# Point mutations in a minibinder against a DnaB-like domain protein

The target is the DNA helicase DnaB-like N-terminal domain-containing protein of an Acidobacteriota bacterium.

Target sequence: MKNRNSEIENRNWNDPSHIVETERRVLRALCQGTPQGAVRATARDVLQAYRWREPVHQVVFDVVLNIPTDLAELVRSQLPARLTRRGFPDVDIDDFFKPHQLSKGEAERLMRELRDQRSEVYTERRRS

Starting binder sequence: SNLSPAEAEREFARIKRILPQLISQKEELRRRAEEAKRRGDPSAAELQEKLDDREEFLKVFLKFSERFRRKYNLQ

Predicted structure:
């Protein structure tokens, strides 16, 4: 097993588990906001056409953007009922309300990286 | 979990700032829904659904706000 430092230095966007983990971090920031404020406007702009790797992440993204607040407790209270109305009653949302340490800028950068890697990964797969 | 008094004050200030935004959004939806109904616009049904959802959310928001205020003994 490689040491912790090699994990920190590995930014391999071809690794599906890294992509899905990044999606979770972005959704935590979307659900809870950041110390510098909400990231909803950027998420709508940057991730509008993004195809989420994890299907549950796609549904959560779509539902959260329609809740008219970024207050974490209200987002958390509203999310299960809204997911159920969309036909997804069994989504475990607790992970999206774990503490996160992203600033607004960092969250927005991760959003752009997700968008960009999807395009690059798609292109690579077609060439191979 | 329980907030410190300072944290509760800051969070309640956010709650108080959000409320007029929600009211303004609801009133704008109402005006649009009423206009669409008068003109026979096909969007009228969709606008009414959005208005109903926002009215229900406002009820939820007000209940949350009152529960928060009581929990931390705020004004």
């Amino acid at each position: 097993m490689k040491n912790r430092n090699s994990e920190i230095e590995n930014r391999n966007w071809n690794d599906p588990s890294h992509i899905v983990e990044t999606e979770r971090r972005v959704l935590r920031a979307l659900c809870q906001g950041t110390p510098q404020g909400a990231v909803r406007a950027t998420a709508r702009d940057v991730l509008q056409a993004y195809r989420w790797r994890e299907p549950v992440h796609q549904v959560v993204f779509d539902v959260v953007l329609n809740i008219p607040t970024d207050l974490a407790e209200l987002v958390r209270s509203q999310l299960p009922a809204r997911l159920t109305r969309r036909g997804f009653p069994d989504v475990d949302i607790d992970d999206f309300f774990k503490p996160h340490q992203l600033s607004k800028g960092e969250a927005e950068r991760l959003m752009r990286e997700l968008r960009d890697q999807r395009s690059e990964v798609y292109t690579e797969r077609r060439r191979s | 979990s329980n907030l410190s008094p300072a944290e509760a004050e800051r969070e309640f200030a956010r709650i108080k700032r959000i409320l007029p935004q929600l009211i303004s959004q609801k009133e704008e939806l109402r005006r649009r829904a009423e206009e669409a109904k008068r003109r026979g616009d096909p969007s009228a049904a969709e606008l009414q659904e959005k208005l109903d959802d926002r009215e229900e959310f406002l009820k939820v928001f007000l209940k949350f706000s009152e529960r928060f205020r009581r929990k931390y003994n705020l004004q």

All structures and binding effects described here are computed rather than measured.

## Glu11Lys

The predicted consequence of Glu11Lys for complex formation is a gain. Glu11, on the binder's first helix, only grazes target Leu71, whereas lysine forms a salt bridge with target Glu73, replacing the one from binder Arg67. Binder Arg14 also gains a hydrogen bond to the backbone of target Asp70, and binder Ile15 meets Leu71. Removing a negative charge near Glu73 may contribute. The mutation is carried forward.

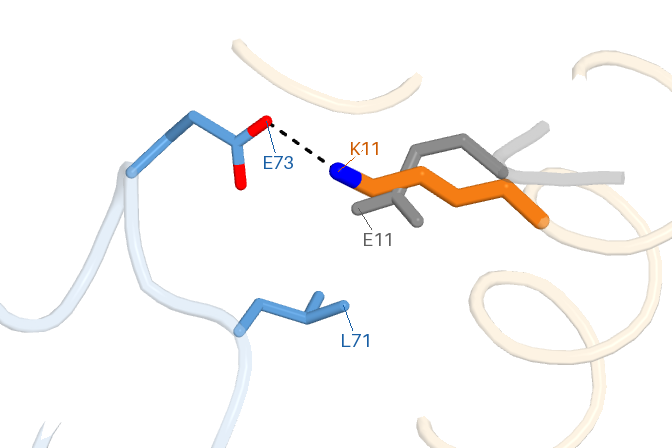
Glu11Lys beside target Leu71 and Glu73, with the old side chain gray, the new one orange and target residues blue. In every panel, a dashed line is a polar contact in that particular model; the description keeps to bonds found in a majority of the models.

## Ile18Gln

When Ile18Gln is introduced into the running best, predicted binding improves. Glutamine preserves this first-helix position's contact with target Leu71 and adds hydrogen bonds to target Thr69 and Asp70. Pairing its amide with these polar loop residues apparently outweighs the loss of the bond from binder Arg14 to the Asp70 backbone. This mutant becomes the running best.

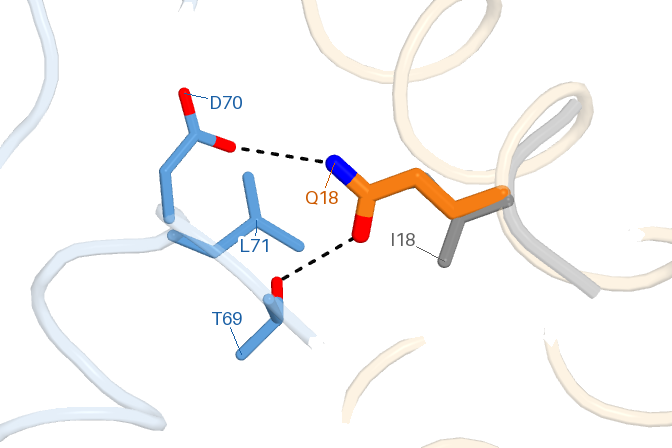
Ile18Gln with target Thr69, Asp70 and Leu71.

## Leu22Phe

The Leu22Phe mutant is expected to bind more weakly than the running best. Leu22, on the first helix, rests against target Pro68, and phenylalanine reaches target Thr69 as well. Despite the wider contact, the rigid ring may fit this loop less comfortably. Leucine stays.

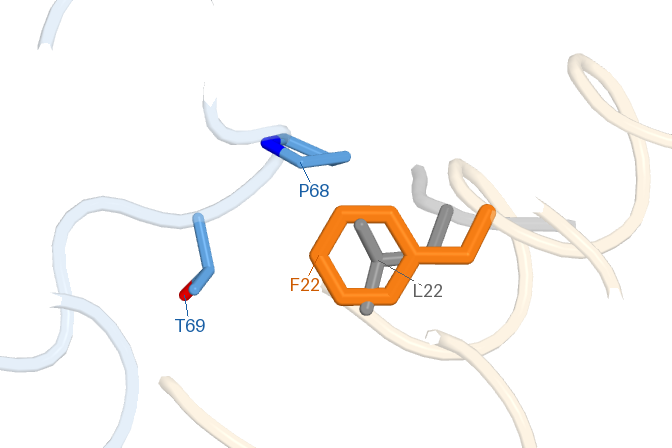
Leu22Phe with target Pro68 and Thr69.

## Phe61Asn

After Phe61Asn, the binder is predicted to hold the target far more loosely than the running best does. Both side chains touch target Leu74 from the second helix, but a small polar amide is probably a poor substitute for a broad hydrophobic ring against leucine. Phe61 is retained.

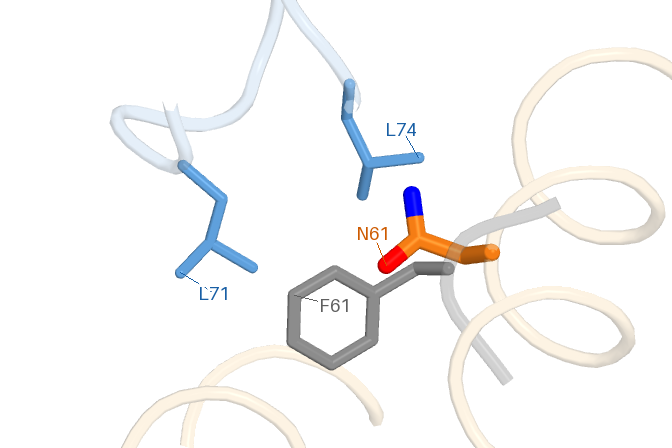
Phe61Asn near target Leu71 and Leu74.

## Lys11Leu

Lys11Leu makes essentially no difference to computed complex formation. Leucine only brushes target Leu71, and both the salt bridge to target Glu73 and the contact of binder Ile15 with Leu71 disappear. The bridge therefore seems dispensable, and the earlier gain may owe more to removing glutamate. The running best keeps Lys11.

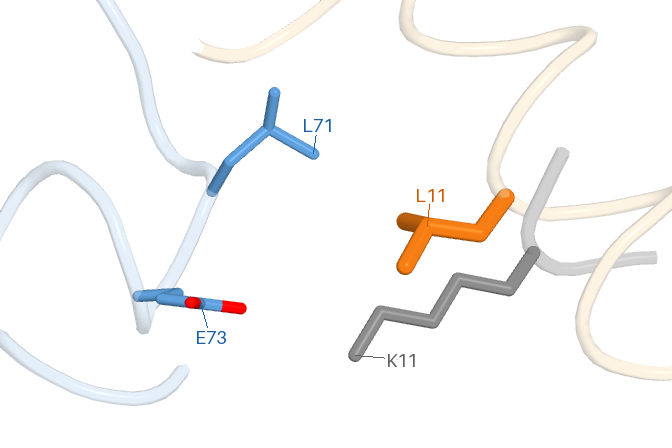
Lys11Leu with target Leu71 and Glu73.

## Phe64Tyr

With Phe64Tyr in the running best, modelled binding holds steady. Either ring lies against target Glu73 and Leu74 from the second helix, and tyrosine adds a hydrogen bond to Glu73. That bond may merely repay the cost of taking the hydroxyl out of water. Phe64 remains.

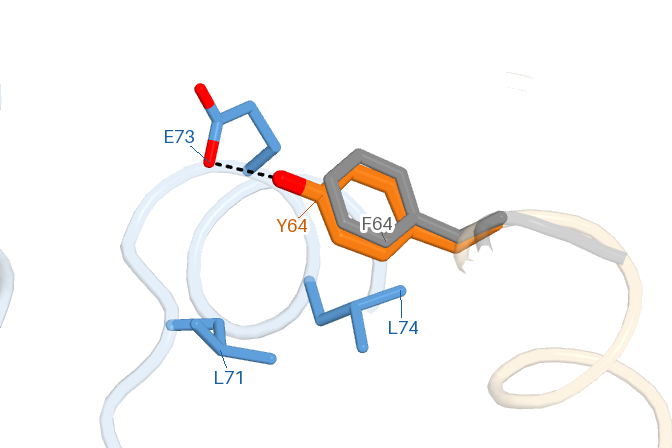
Phe64Tyr beside target Leu71, Glu73 and Leu74.

## Phe57Gly

The Phe57Gly mutant is predicted to bind far more weakly than the running best. Phe57 extends from the second helix across target Pro68, Thr69 and Gln78. With glycine, no reliable bound arrangement emerges, so its contacts cannot be described. Losing the ring and loosening the helix are both plausible causes. The mutation is dropped.

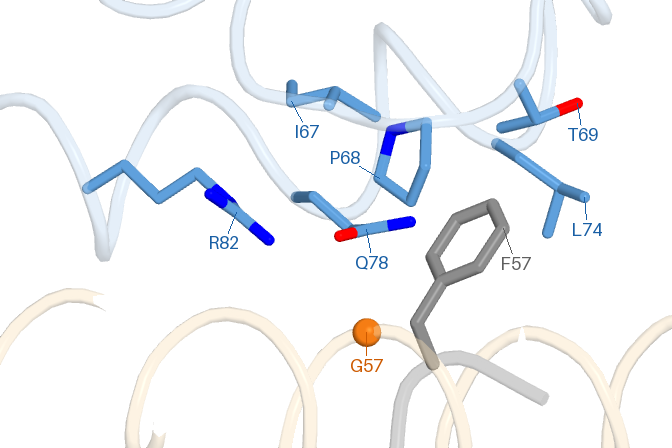
Phe57Gly with target Ile67, Pro68, Thr69, Leu74, Gln78 and Arg82.

## Leu22Pro

After Leu22Pro, the binder's predicted hold is looser than that of the running best. Proline still touches target Pro68, but binder Asp53 loses its salt bridge to target Arg82, while binder Phe61 gains contact with target Leu71. Proline cannot donate a backbone hydrogen bond, so it may distort the first helix and shift the interface. Leu22 is kept.

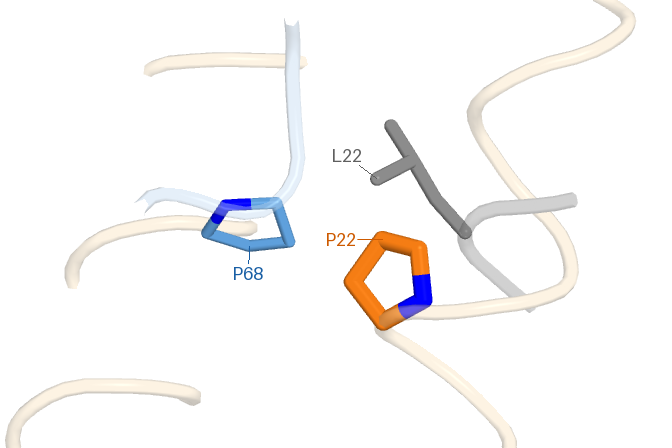
Leu22Pro beside target Pro68.

## Arg70Lys

Arg70Lys has no appreciable predicted consequence for complex formation. Neither residue at this second-helix position engages the target consistently, and the positive charge is conserved, which probably explains the tolerance. The running best is unchanged.

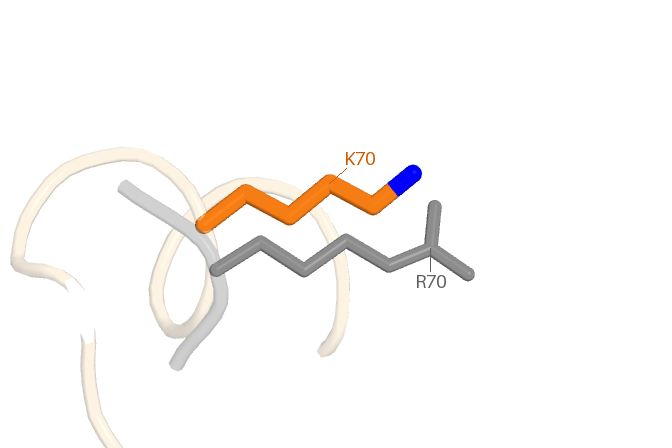
Arg70Lys, with no target residue close enough to draw.

## Lys11Val

When Lys11Val is introduced into the running best, predicted binding declines. Valine gives up the salt bridge to target Glu73 and scarcely reaches target Leu71. Leucine does the same without penalty, so contacts do not explain the difference; the lower helix propensity of β-branched valine might. Lysine stays.

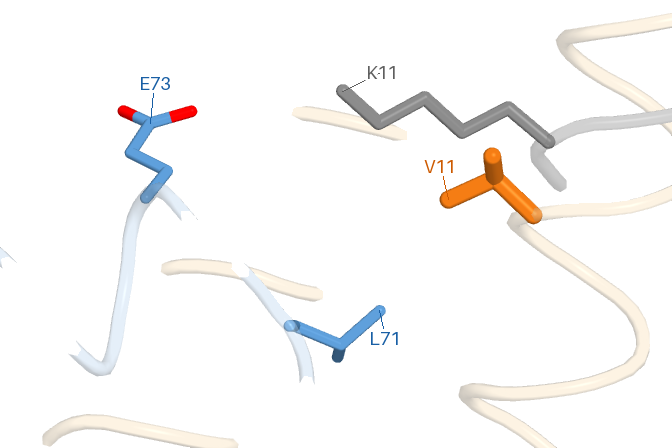
Lys11Val with target Leu71 and Glu73.

## Phe61Ile

The Phe61Ile mutant is expected to show weaker binding than the running best. Isoleucine maintains the contact with target Leu74 and costs less than asparagine does. Together, these mutants suggest that hydrophobicity helps here and that the larger aromatic surface helps further. Phe61 remains.

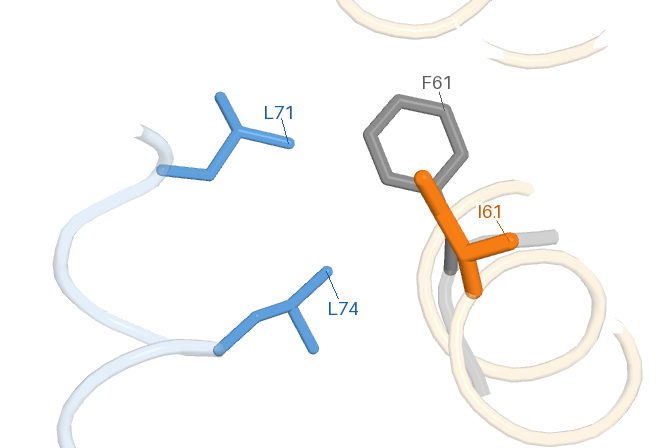
Phe61Ile near target Leu71 and Leu74.

## Arg54Ile

After Arg54Ile, the binder is modelled as holding the target about as tightly as the running best does. Arg54 leans on target Pro68 from the second helix, whereas isoleucine makes no lasting contact. The arginine's contribution thus appears small. The mutation is not adopted.

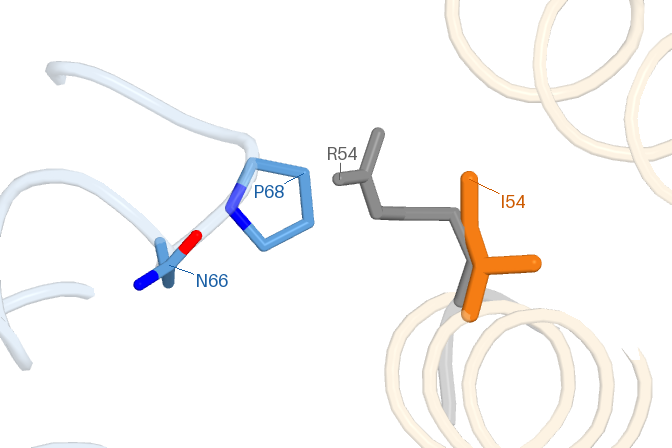
Arg54Ile with target Asn66 and Pro68.

## Lys26Arg

The computed effect of Lys26Arg on complex formation is negligible. This first-helix position has no persistent partner on the target with either basic residue, so there is presumably little to gain or lose. Lys26 stays.

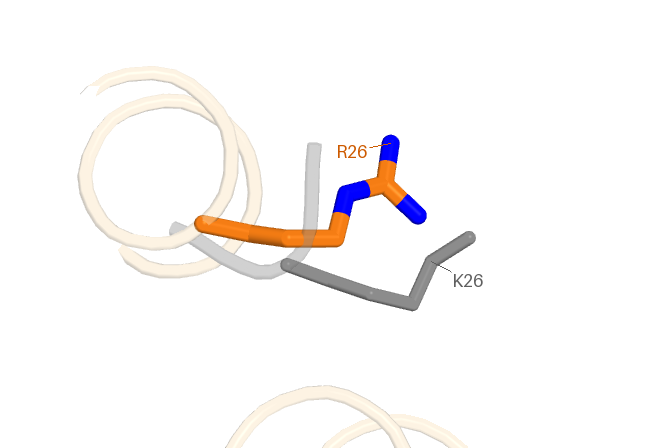
Lys26Arg, with no target residue within drawing distance.

## Phe57Trp

When Phe57Trp enters the running best, predicted binding falls steeply. Phenylalanine's fit against target Pro68, Thr69 and Gln78 gives way to a complex too uncertain to interpret. The indole may be too large, which, taken with the glycine result, suggests a narrow size preference. Phe57 is retained.

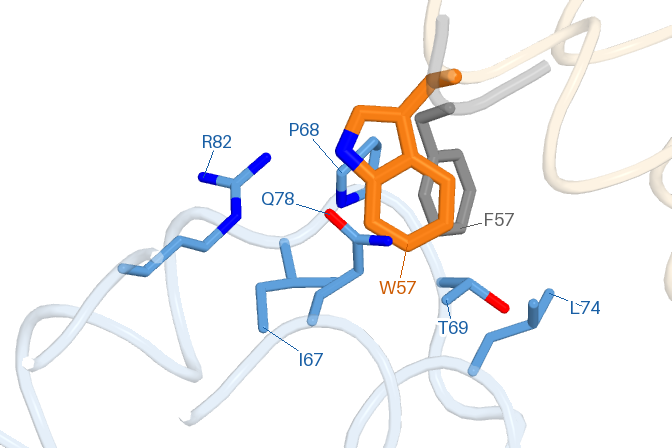
Phe57Trp with target Ile67, Pro68, Thr69, Leu74, Gln78 and Arg82.

## Arg14Trp

The Arg14Trp mutant is expected to bind much more weakly than the running best. On the first helix, tryptophan trades arginine's salt bridge to target Asp70 for packing against Asp70 and target Leu71. Binder Phe64 gains contact with Leu71, but binder Gln18 loses both its Leu71 contact and its hydrogen bond to Asp70. The bulky indole may crowd this neighbour. The mutation is set aside.

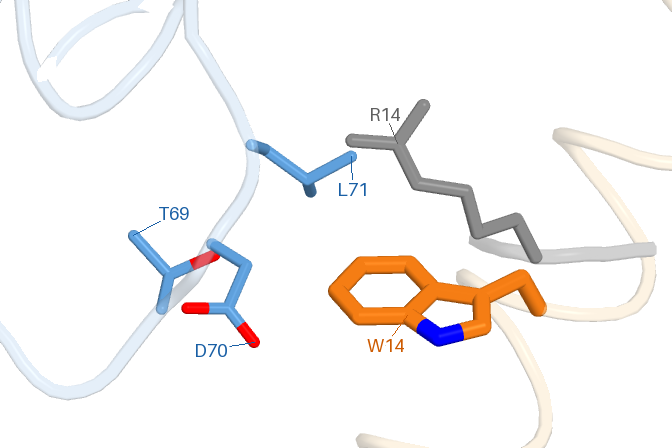
Arg14Trp beside target Thr69, Asp70 and Leu71.

## Leu22Tyr

After Leu22Tyr, the predicted hold on the target is far looser than in the running best. Where leucine simply touches target Pro68, tyrosine lies against Pro68 and target Thr69, hydrogen bonding to the Pro68 backbone and to Thr69. These added contacts do not account for the loss, although, as with phenylalanine, accommodating a ring may be costly. Leucine is kept.

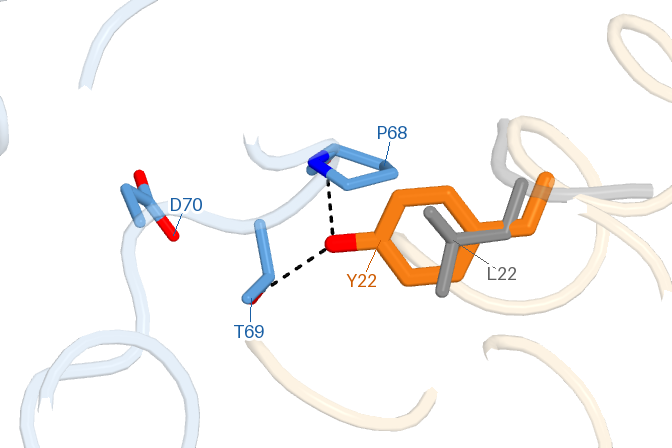
Leu22Tyr with target Pro68, Thr69 and Asp70.

## Arg14Tyr

For Arg14Tyr, the predicted result is a gain in complex formation. Tyrosine replaces the salt bridge to target Asp70 with a hydrogen bond and lays its ring against Asp70 and target Leu71. Unlike tryptophan, it leaves binder Gln18 bonded to Asp70, so it probably succeeds by adding packing while keeping the aspartate's polar needs met. This mutant becomes the running best.

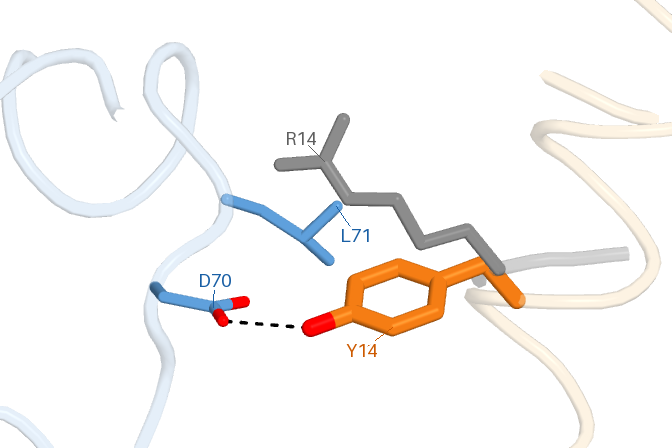
Arg14Tyr beside target Asp70 and Leu71.

## Leu22Tyr again

When Leu22Tyr is introduced into the running best, now carrying Tyr14, predicted binding declines. Tyr22 again extends leucine's contact with target Pro68 to target Thr69 and forms the same hydrogen bonds. The penalty is smaller than before, but its recurrence suggests that the position itself disfavors tyrosine. Leu22 remains.

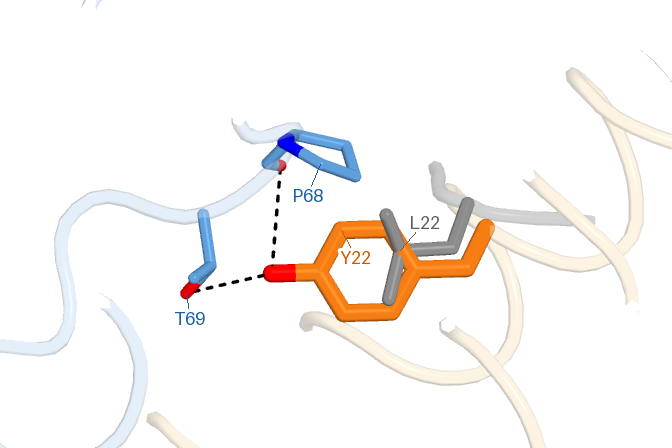
Leu22Tyr with target Pro68 and Thr69.

## Asp41Ser

The Asp41Ser mutant is expected to bind on par with the running best. Position 41 lies in a binder loop where neither residue makes sustained contact with the target, so its charge probably matters little. The mutation is not carried forward.

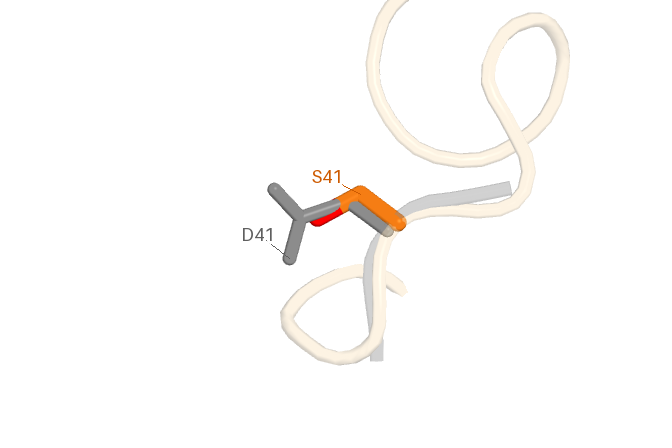
Asp41Ser, with no target residue near enough to show.

## What the target wants from a binder

The best design overall combines Glu11Lys, Arg14Tyr and Ile18Gln. Its predicted binding is far better than that of the start, and its interface is modelled with confidence.

Final binder sequence: SNLSPAEAERKFAYIKRQLPQLISQKEELRRRAEEAKRRGDPSAAELQEKLDDREEFLKVFLKFSERFRRKYNLQ

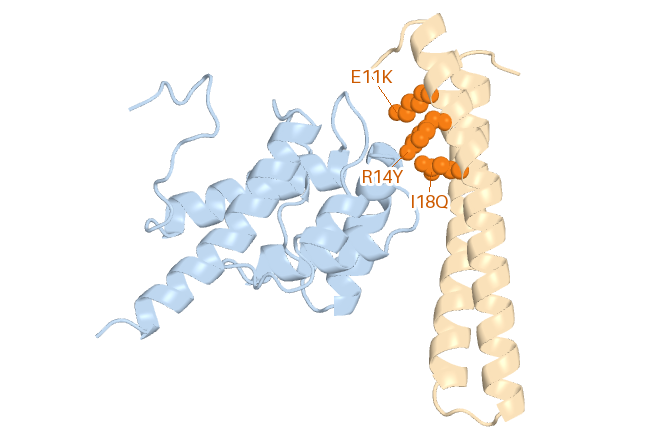
The final complex, with the target pale blue, the binder pale orange and the side chains that differ from the start as orange spheres.

The predictions favor a binder that covers the target loop from Pro68 to Leu71 and the helix that follows. On the binder's first helix, they favor side chains that can hydrogen bond to this loop: Tyr14 to target Asp70, and Gln18 to target Thr69 and Asp70. Binder Tyr14 and Ile15 also cover target Leu71. At position 22, leucine suits target Pro68 better than any alternative tried. Position 11 accepts lysine, which pairs with target Glu73, or leucine, in preference to glutamate or valine.

On the second helix, the predictions favor phenylalanine at position 57, against target Pro68, Thr69 and Gln78, and at 61, against target Leu74. Position 64 accepts phenylalanine or tyrosine. Binder Asp53 pairs with target Arg82, although no mutant isolates its contribution. Binder positions 26, 41, 54 and 70 tolerate the substitutions tried.

The predictions disfavor tryptophan at 14 or 57, glycine at 57, aromatic residues or proline at 22, and smaller side chains at 61, especially polar asparagine. Extra contacts alone are a poor guide: Tyr22 adds hydrogen bonds and packing, yet weakens predicted binding in both backgrounds.